Researcher: The target is the ribosomal processing cysteine protease Prp from Agathobacter.

Target sequence: MITVTIYQRCNNQHKEIIGYEMKGHAGYAESGFDIYCSAVSVLAITTANSLEQIAHVSIKEKESDGYLKIQITDEPNEASQILLQSMILGLKGILNDNGKKFLKVNFEEV

Starting minibinder sequence: SRDLIELLERILDLLEADIDEAEKDPKRLLVVLADLAAAGIIVERIKRSGGDIRPHKERIERLLDKVERLVPDFPFSDSFRYVIDFIREMLRQ

The two are predicted to dock like this:
């Protein structure tokens, strides 16, 4: 199971995404797991790069085997929120595929 | 707004380049999915703000057609269709 957690905060009755975390399921790999792990990883990594290169926000990144955590350390801007919502749309596409077997997306308020 | 139109143009340029790369290297196809998702959200934001997407409609449809021809039936065809359908719905409104 790959778990993506989206971290949100409330700001003047609007929710802002301030980070996300991706974890792979430790231990046992089922047939097809590597393909979906790659898809989620590409979405998460591409989003992190775009936050810096396109939205021009600073991020704190923690990465290890089967793990990625991204925190936006600047004040979020419109471009950053668009890019983060874009990652979520891509993840919904994967969940609409056979991804429900391999992917869970959670939202947490901080 | 003009910032959203400029962002769309930048994302469509990236999408077009990444489609070309994915034609040479199918492993790059998942980057195309990320680019499509970004284009979809920007189109949605432009339309919600009252902006005019019509000048970009033909370019977007052409790029969607290229992606559809490139994506194999397995494993991610439904993931691409989900995002492509989202974009096409925004263009129809």

Modeller: All the structures and outcomes discussed here are computed predictions, not laboratory measurements.

Researcher: What happens on changing the binder's leucine 4 to methionine? The leucine sits in helix 1, against the target's Glu78.

Modeller: The variant scores far below the starting design, which remains the parent sequence. Met4 still touches Glu78 and also reaches the target's Ile82, so the contacts do not explain the drop.

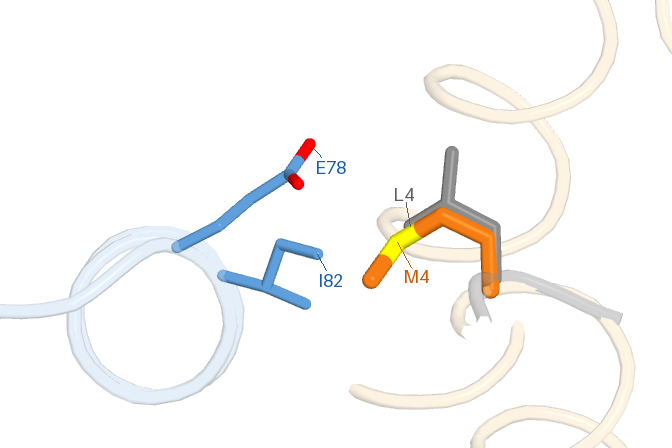
Leucine 4 to methionine, with the old side chain in gray, the new one in orange, and target residues Glu78 and Ile82 in blue. Here and below, any dashes link polar atoms that lie close in one sampled model; the text counts only contacts that most of the models share.

Researcher: In the binder's helix 2, Arg45 rests on the target's Ile82. What about arginine 45 to isoleucine?

Modeller: It is predicted to bind far worse and is not kept. Ile45 still meets Ile82, so the cost may come from putting a short, branched, nonpolar side chain where a long one with a polar tip fits.

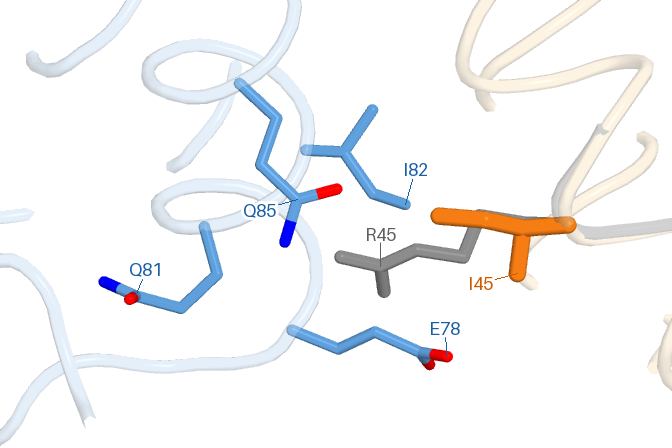
Arginine 45 to isoleucine, with target residues Glu78, Gln81, Ile82 and Gln85.

Researcher: And arginine 45 to tyrosine, at that same contact with the target's Ile82?

Modeller: It ranks about level with the parent sequence, so arginine stays. Tyr45 lies against the target's Glu78, Ile82 and Gln85 and hydrogen bonds to Gln85. Losses elsewhere may offset this: binder Leu7 leaves target Ile82, and binder Pro75 leaves target Ile35.

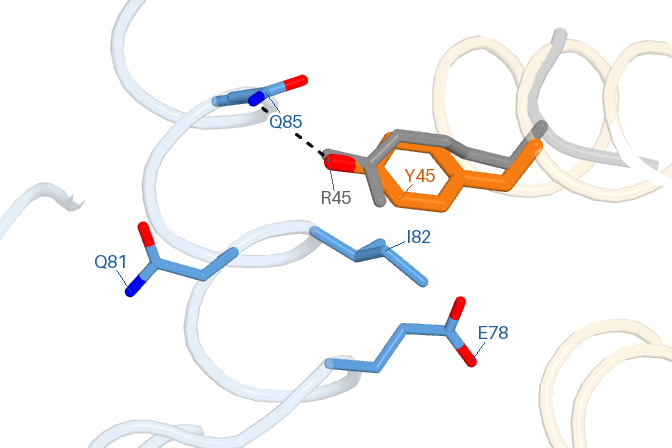
Arginine 45 to tyrosine, beside target residues Glu78, Gln81, Ile82 and Gln85.

Researcher: Phe86, in the binder's helix 4, leans on the target's Leu89. How does phenylalanine 86 to lysine fare?

Modeller: It ranks far worse and is dropped. The binder cannot be placed reliably on the target, so there are no new contacts to describe. A charged, flexible lysine is probably a poor partner for the nonpolar Leu89.

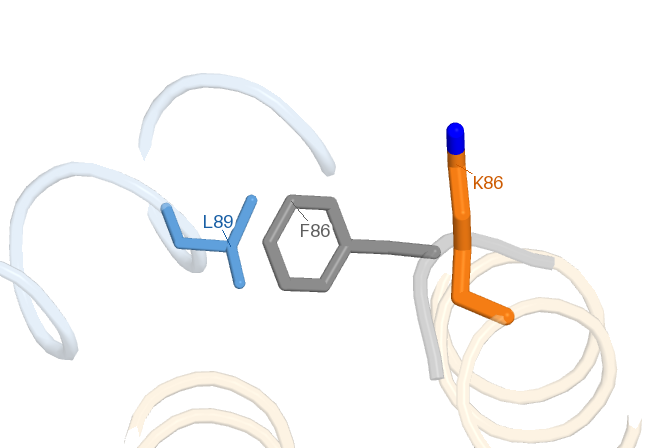
Phenylalanine 86 to lysine, with the target's Leu89.

Researcher: Also in helix 4, the binder's Asp78 touches the target's Asp97. What does aspartate 78 to glycine do?

Modeller: It is predicted to bind far better and becomes the parent sequence. The backbone of Gly78 hydrogen bonds to Asp97, while binder Pro75 loses contact with target Ile35. The likely gain is relief from repulsion between neighboring negative charges, though glycine's backbone freedom may also help.

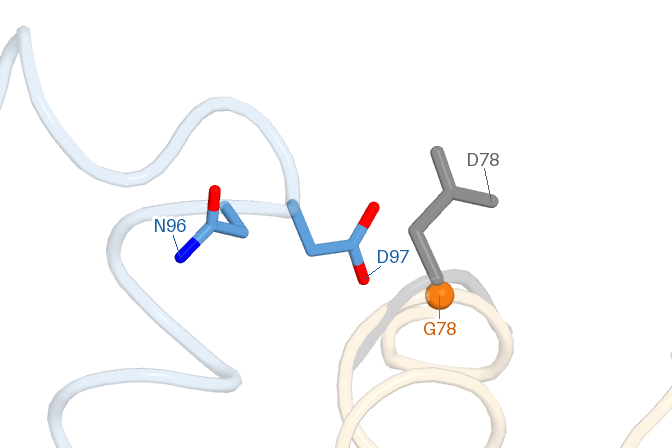
Aspartate 78 to glycine, with target residues Asn96 and Asp97.

Researcher: With Gly78 in place, what about alanine 37 to asparagine? This helix 2 alanine sits against the target's Ser86 and Leu89.

Modeller: The variant underperforms in silico, so alanine stays. Asn37 keeps both partners, and binder Arg10 gains hydrogen bonds to the target's His56 and Ile54 backbone. However, the binder's Leu30, Ala34 and Ile41 lose the target's Val42, Thr46 and Gln85, respectively. A larger, polar residue may keep helix 2 from seating closely.

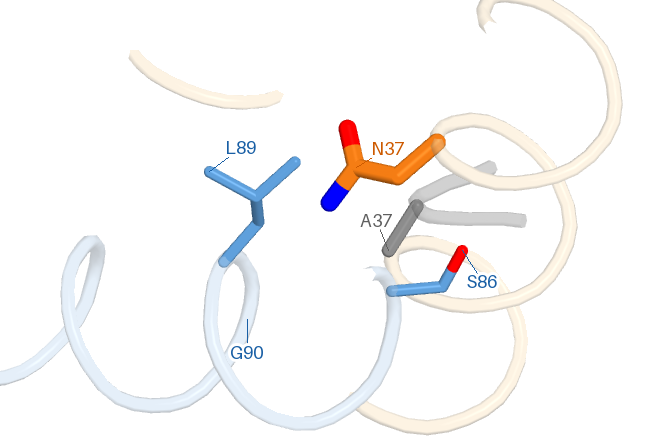
Alanine 37 to asparagine, with target residues Ser86, Leu89 and Gly90.

Researcher: Back at the binder's ring on target Leu89, how does phenylalanine 86 to tryptophan compare?

Modeller: It scores far below the parent sequence and is discarded. Trp86 finds no stable partner. Contacts also rearrange along helix 2, where binder Leu30 trades target Val42 for Leu43 and binder Ala34 leaves target Thr46. Being aromatic seems insufficient here, perhaps because the larger ring fits poorly.

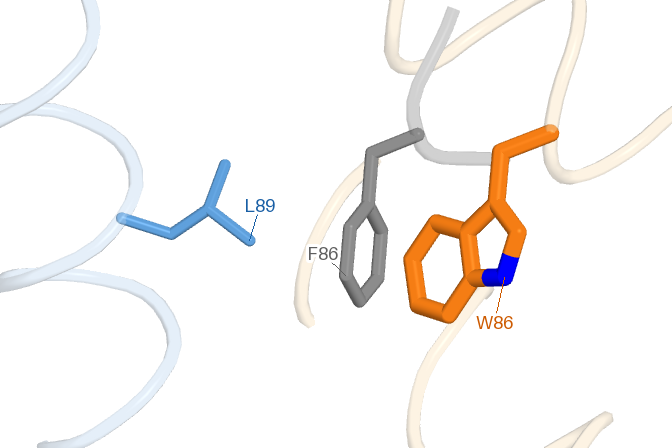
Phenylalanine 86 to tryptophan, with the target's Leu89.

Researcher: What about a small residue facing the target's Leu89, with phenylalanine 86 to serine?

Modeller: That also ranks far worse, and phenylalanine stays. Ser86 makes no lasting contact and the binder shifts, bringing its Leu14, Lys27 and Arg28 onto the target's Ile54, Ser38 and Val42, respectively. Together, lysine, tryptophan and serine suggest that both the shape and the nonpolar character of phenylalanine matter.

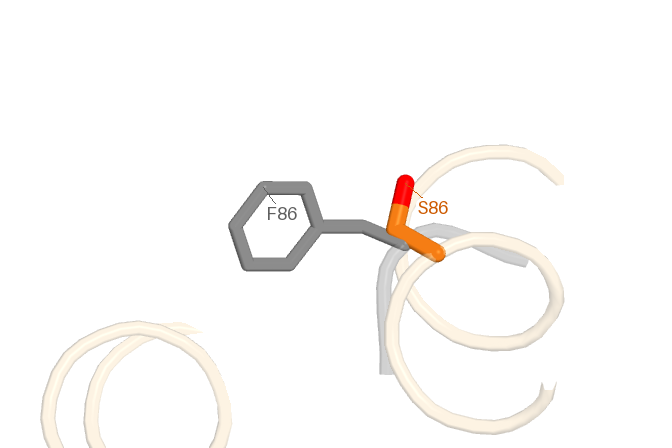
Phenylalanine 86 to serine, with the old binder overlaid on the new pose and no target residue near enough to draw.

Researcher: The binder's Tyr82, in helix 4, lies across the target's Leu89, Lys92, Gly93 and Asn96. What comes of tyrosine 82 to histidine?

Modeller: It is predicted to bind far worse and is not carried forward. His82 has no consistent hold on the target, and the backbones of binder Gly78 and Ser79 lose their hydrogen bonds to target Asp97. The smaller, more polar ring probably cannot cover this stretch of target helix, loosening its neighbors too.

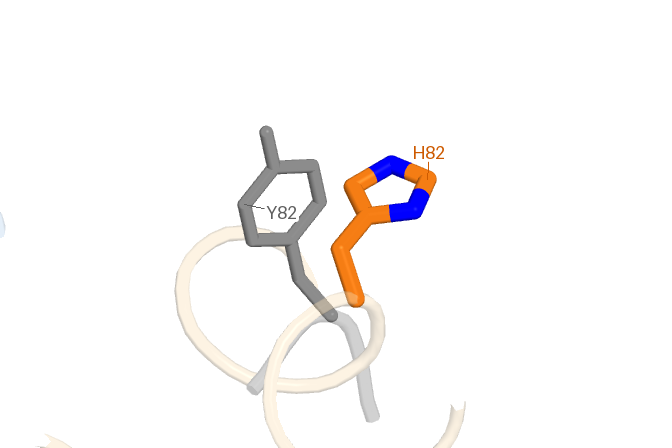
Tyrosine 82 to histidine, with the old binder overlaid on the new pose and no target residue near enough to draw.

Researcher: Leu33 in the binder's helix 2 only grazes the target's Leu43. How about leucine 33 to tyrosine?

Modeller: This variant outperforms the parent sequence in silico and replaces it. Tyr33 settles against the target's Leu43, Gly90 and Ile94 and hydrogen bonds to the Gly90 backbone. Binder Leu30 gains target Ile35 and Ser38, and binder Phe76 gains target Ile94. Some contacts go, including the bond from binder Gly78 to target Asp97. Tyrosine plausibly fills space that leucine leaves empty, reaching backbone that the target's glycine leaves exposed.

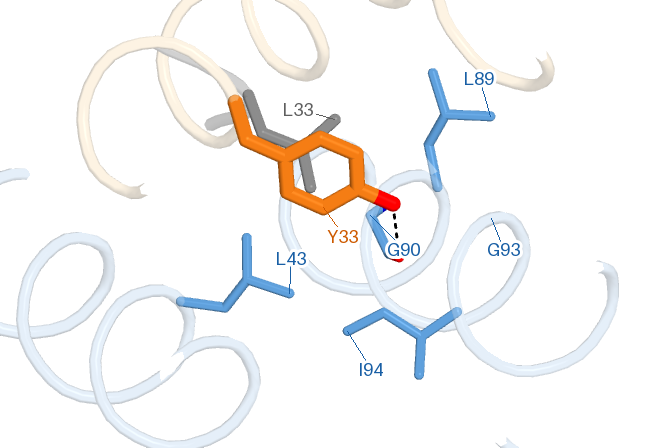
Leucine 33 to tyrosine, with target residues Leu43, Leu89, Gly90, Gly93 and Ile94.

Researcher: The parent sequence now carries Tyr33 and Gly78. Its Ala38, in helix 2, just brushes the target's Ser86. What does alanine 38 to methionine do?

Modeller: It scores about the same and is not adopted. Met38 reaches the target's Leu83 and Ser86, but the binder's Leu4, Leu7 and Ala37 lose the target's Glu78, Ile82 and Leu89, respectively. The added bulk seems merely to redistribute the packing.

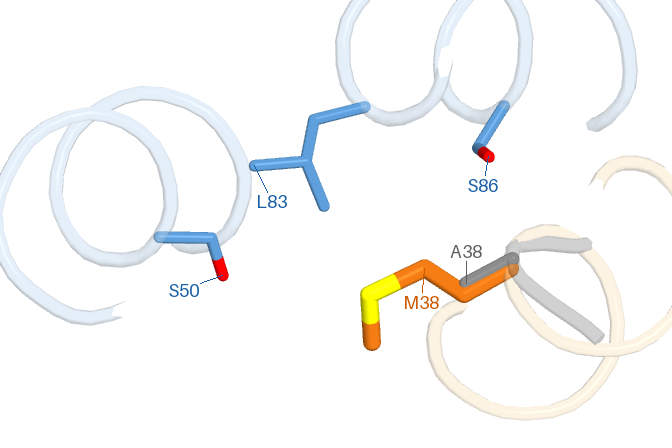
Alanine 38 to methionine, with target residues Ser50, Leu83 and Ser86.

Researcher: Further along that helix, Ile41 touches the target's Ile82, Gln85, Ser86 and Leu89. And isoleucine 41 to alanine?

Modeller: The ranking is essentially unchanged, and isoleucine stays. Ala41 retains only Gln85 and Ser86, and binder Ser79 loses its hydrogen bond to target Gly93. Despite its broad reach, the isoleucine apparently contributes less than its contacts suggest.

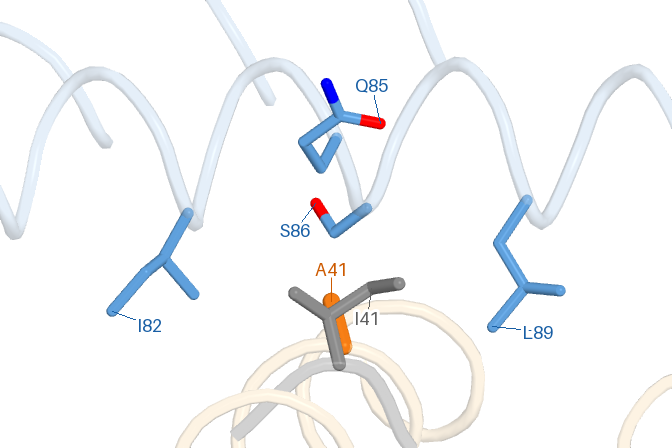
Isoleucine 41 to alanine, with target residues Ile82, Gln85, Ser86 and Leu89.

Researcher: Binder Arg45 still rests on target Ile82. How does arginine 45 to tyrosine behave in the current parent sequence?

Modeller: Again it ranks about level and is not kept. Tyr45 touches the target's Glu78 and Ile82, while binder Leu4 lets go of Glu78, which may amount to an even trade.

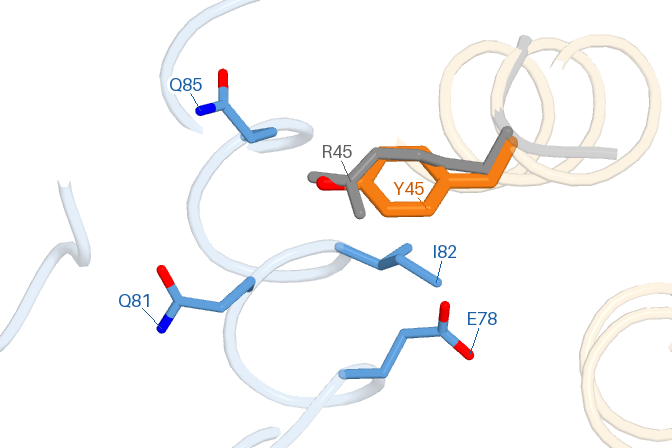
Arginine 45 to tyrosine, with the target's Glu78, Gln81, Ile82 and Gln85.

Researcher: Phe76, in the binder's helix 4, nestles among the target's Ile35, Tyr36, Ala39 and Ile94. What about phenylalanine 76 to methionine?

Modeller: It is predicted to bind about equally well, so the parent sequence stands. Met76 keeps the same partners, and among other shifts, binder Tyr33 gains a hydrogen bond to the target's Ile94 backbone. This patch seems satisfied by nonpolar bulk, with or without a ring.

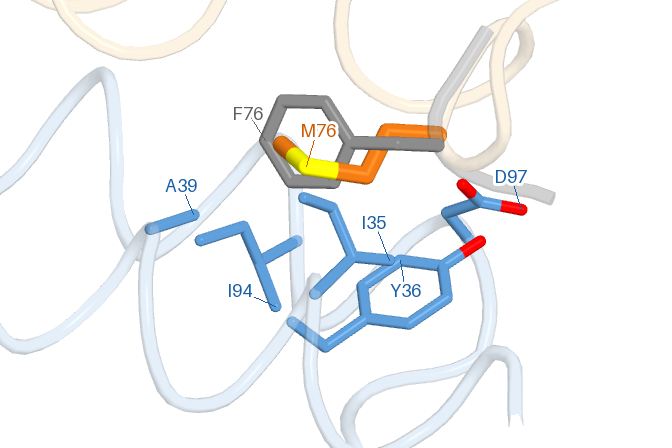
Phenylalanine 76 to methionine, with target residues Ile35, Tyr36, Ala39, Ile94 and Asp97.

Researcher: In the same helix, Ser79 touches the target's Ile94 and hydrogen bonds to its Asp97 and Gly93 backbone. What follows from serine 79 to arginine?

Modeller: The variant scores far below the parent sequence and is set aside. Arg79 contacts Gly93 and Ile94 and forms a salt bridge with Asp97, but serine's hydrogen bonds disappear. Binder Phe76 also loses target Ile35 and Tyr36, and binder Leu30 loses Ile35. Arginine is probably too large for this close approach, despite its complementary charge.

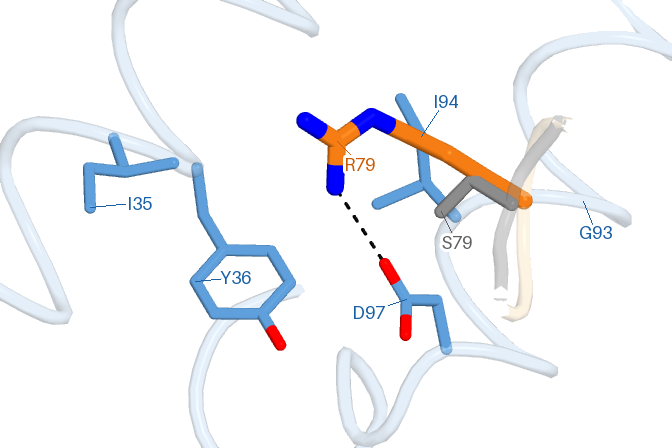
Serine 79 to arginine, with target residues Ile35, Tyr36, Gly93, Ile94 and Asp97.

Researcher: The binder's Val83, also in helix 4, meets the target's Leu89. How does valine 83 to histidine do?

Modeller: It ranks worse, so valine remains. His83 still touches Leu89, but binder Ala37 loses that residue and binder Leu4 loses target Glu78. A bulkier, polar ring may disturb the nonpolar packing around Leu89.

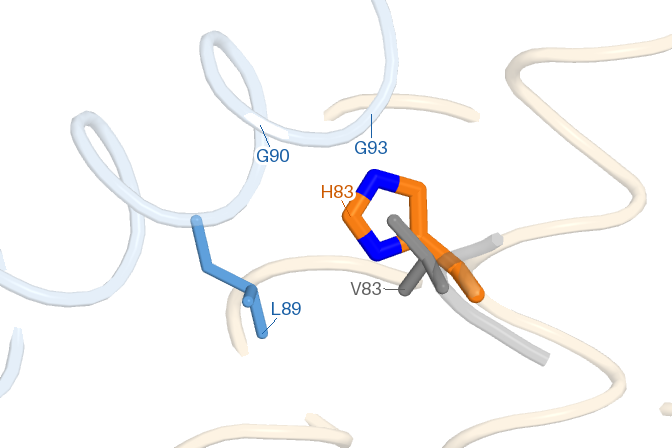
Valine 83 to histidine, with target residues Leu89, Gly90 and Gly93.

Researcher: What about tyrosine 82 to phenylalanine, where the binder covers the target's Leu89, Lys92, Gly93 and Asn96?

Modeller: It scores on a par with the parent sequence, which keeps tyrosine. Phe82 holds Lys92, Gly93 and Asn96, though both it and binder Val83 lose Leu89. Alongside the histidine result, this suggests that the six-membered ring matters more than the hydroxyl.

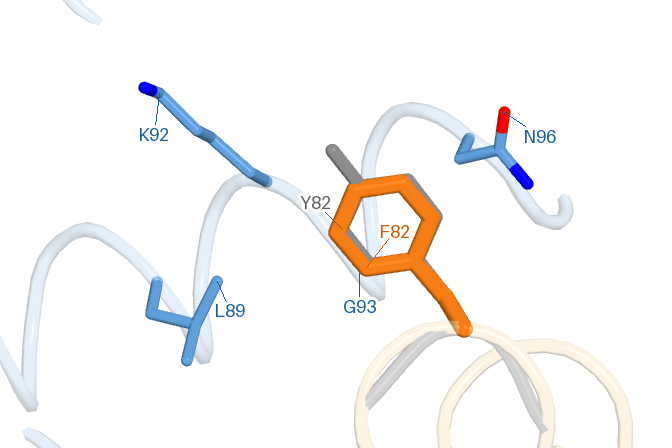
Tyrosine 82 to phenylalanine, with target residues Leu89, Lys92, Gly93 and Asn96.

Researcher: In helix 1, binder Leu4 lies against target Glu78. What does leucine 4 to glutamine give?

Modeller: It performs about the same in silico and is not adopted. Gln4 keeps the contact and adds a hydrogen bond to Glu78, while binder Ser79 loses its bond to target Gly93. Leucine appears replaceable, although methionine's large drop in the starting design remains unexplained.

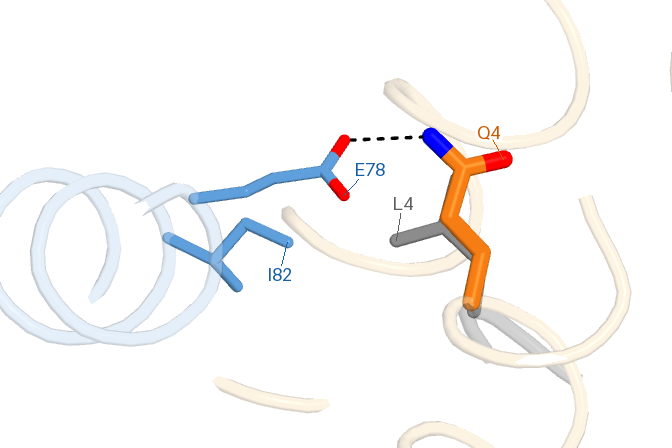
Leucine 4 to glutamine, with target residues Glu78 and Ile82.

Researcher: Arg10, in that same binder helix, touches the target's Ile54. And arginine 10 to lysine?

Modeller: It ranks about even, so arginine stays. Lys10 keeps the positive charge but has no persistent target contact, suggesting that the touch on Ile54 adds little.

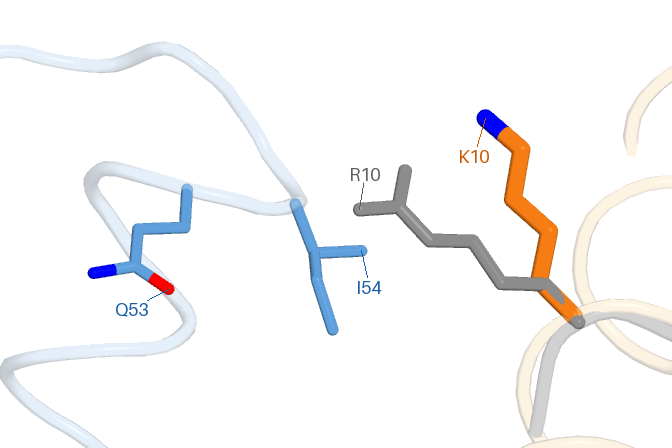
Arginine 10 to lysine, with target residues Gln53 and Ile54.

Researcher: Which design comes out best overall?

Modeller: The one combining aspartate 78 to glycine with leucine 33 to tyrosine. It is predicted to bind far better than the starting design, and its interface is modelled with confidence.

Final sequence: SRDLIELLERILDLLEADIDEAEKDPKRLLVVYADLAAAGIIVERIKRSGGDIRPHKERIERLLDKVERLVPDFPFSGSFRYVIDFIREMLRQ

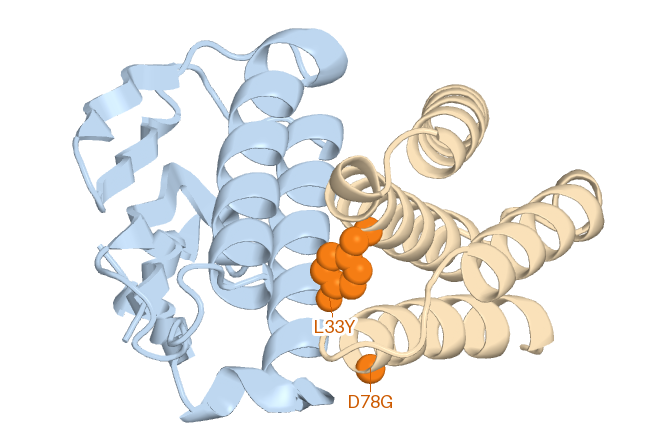
The whole final complex, with the target in pale blue, the binder in pale orange, and side chains that differ from the start as orange spheres.

Researcher: What does this target want from a binder?

Modeller: The predictions favor close packing of binder helices 2 and 4 along the target helix running through Leu89, Gly90, Gly93, Ile94 and Asp97. On the binder, that means phenylalanine at 86, tyrosine or phenylalanine at 82, and tyrosine at 33 to reach the target's Gly90 backbone. They also favor a small hydrogen-bonding serine at 79, glycine over aspartate at 78, and compact nonpolar residues at 37 and 83. At 76, either phenylalanine or methionine covers the patch around the target's Ile35 and Tyr36.

Binder positions 4, 10, 38, 41 and 45 each tolerate a substitution without gaining from it, though methionine at 4 and isoleucine at 45 rank far worse. In the core of the interface, the predictions argue against a negative charge beside the target's Asp97, arginine at binder position 79, larger polar residues at 37 or 83, histidine at 82, and lysine, serine or tryptophan at 86.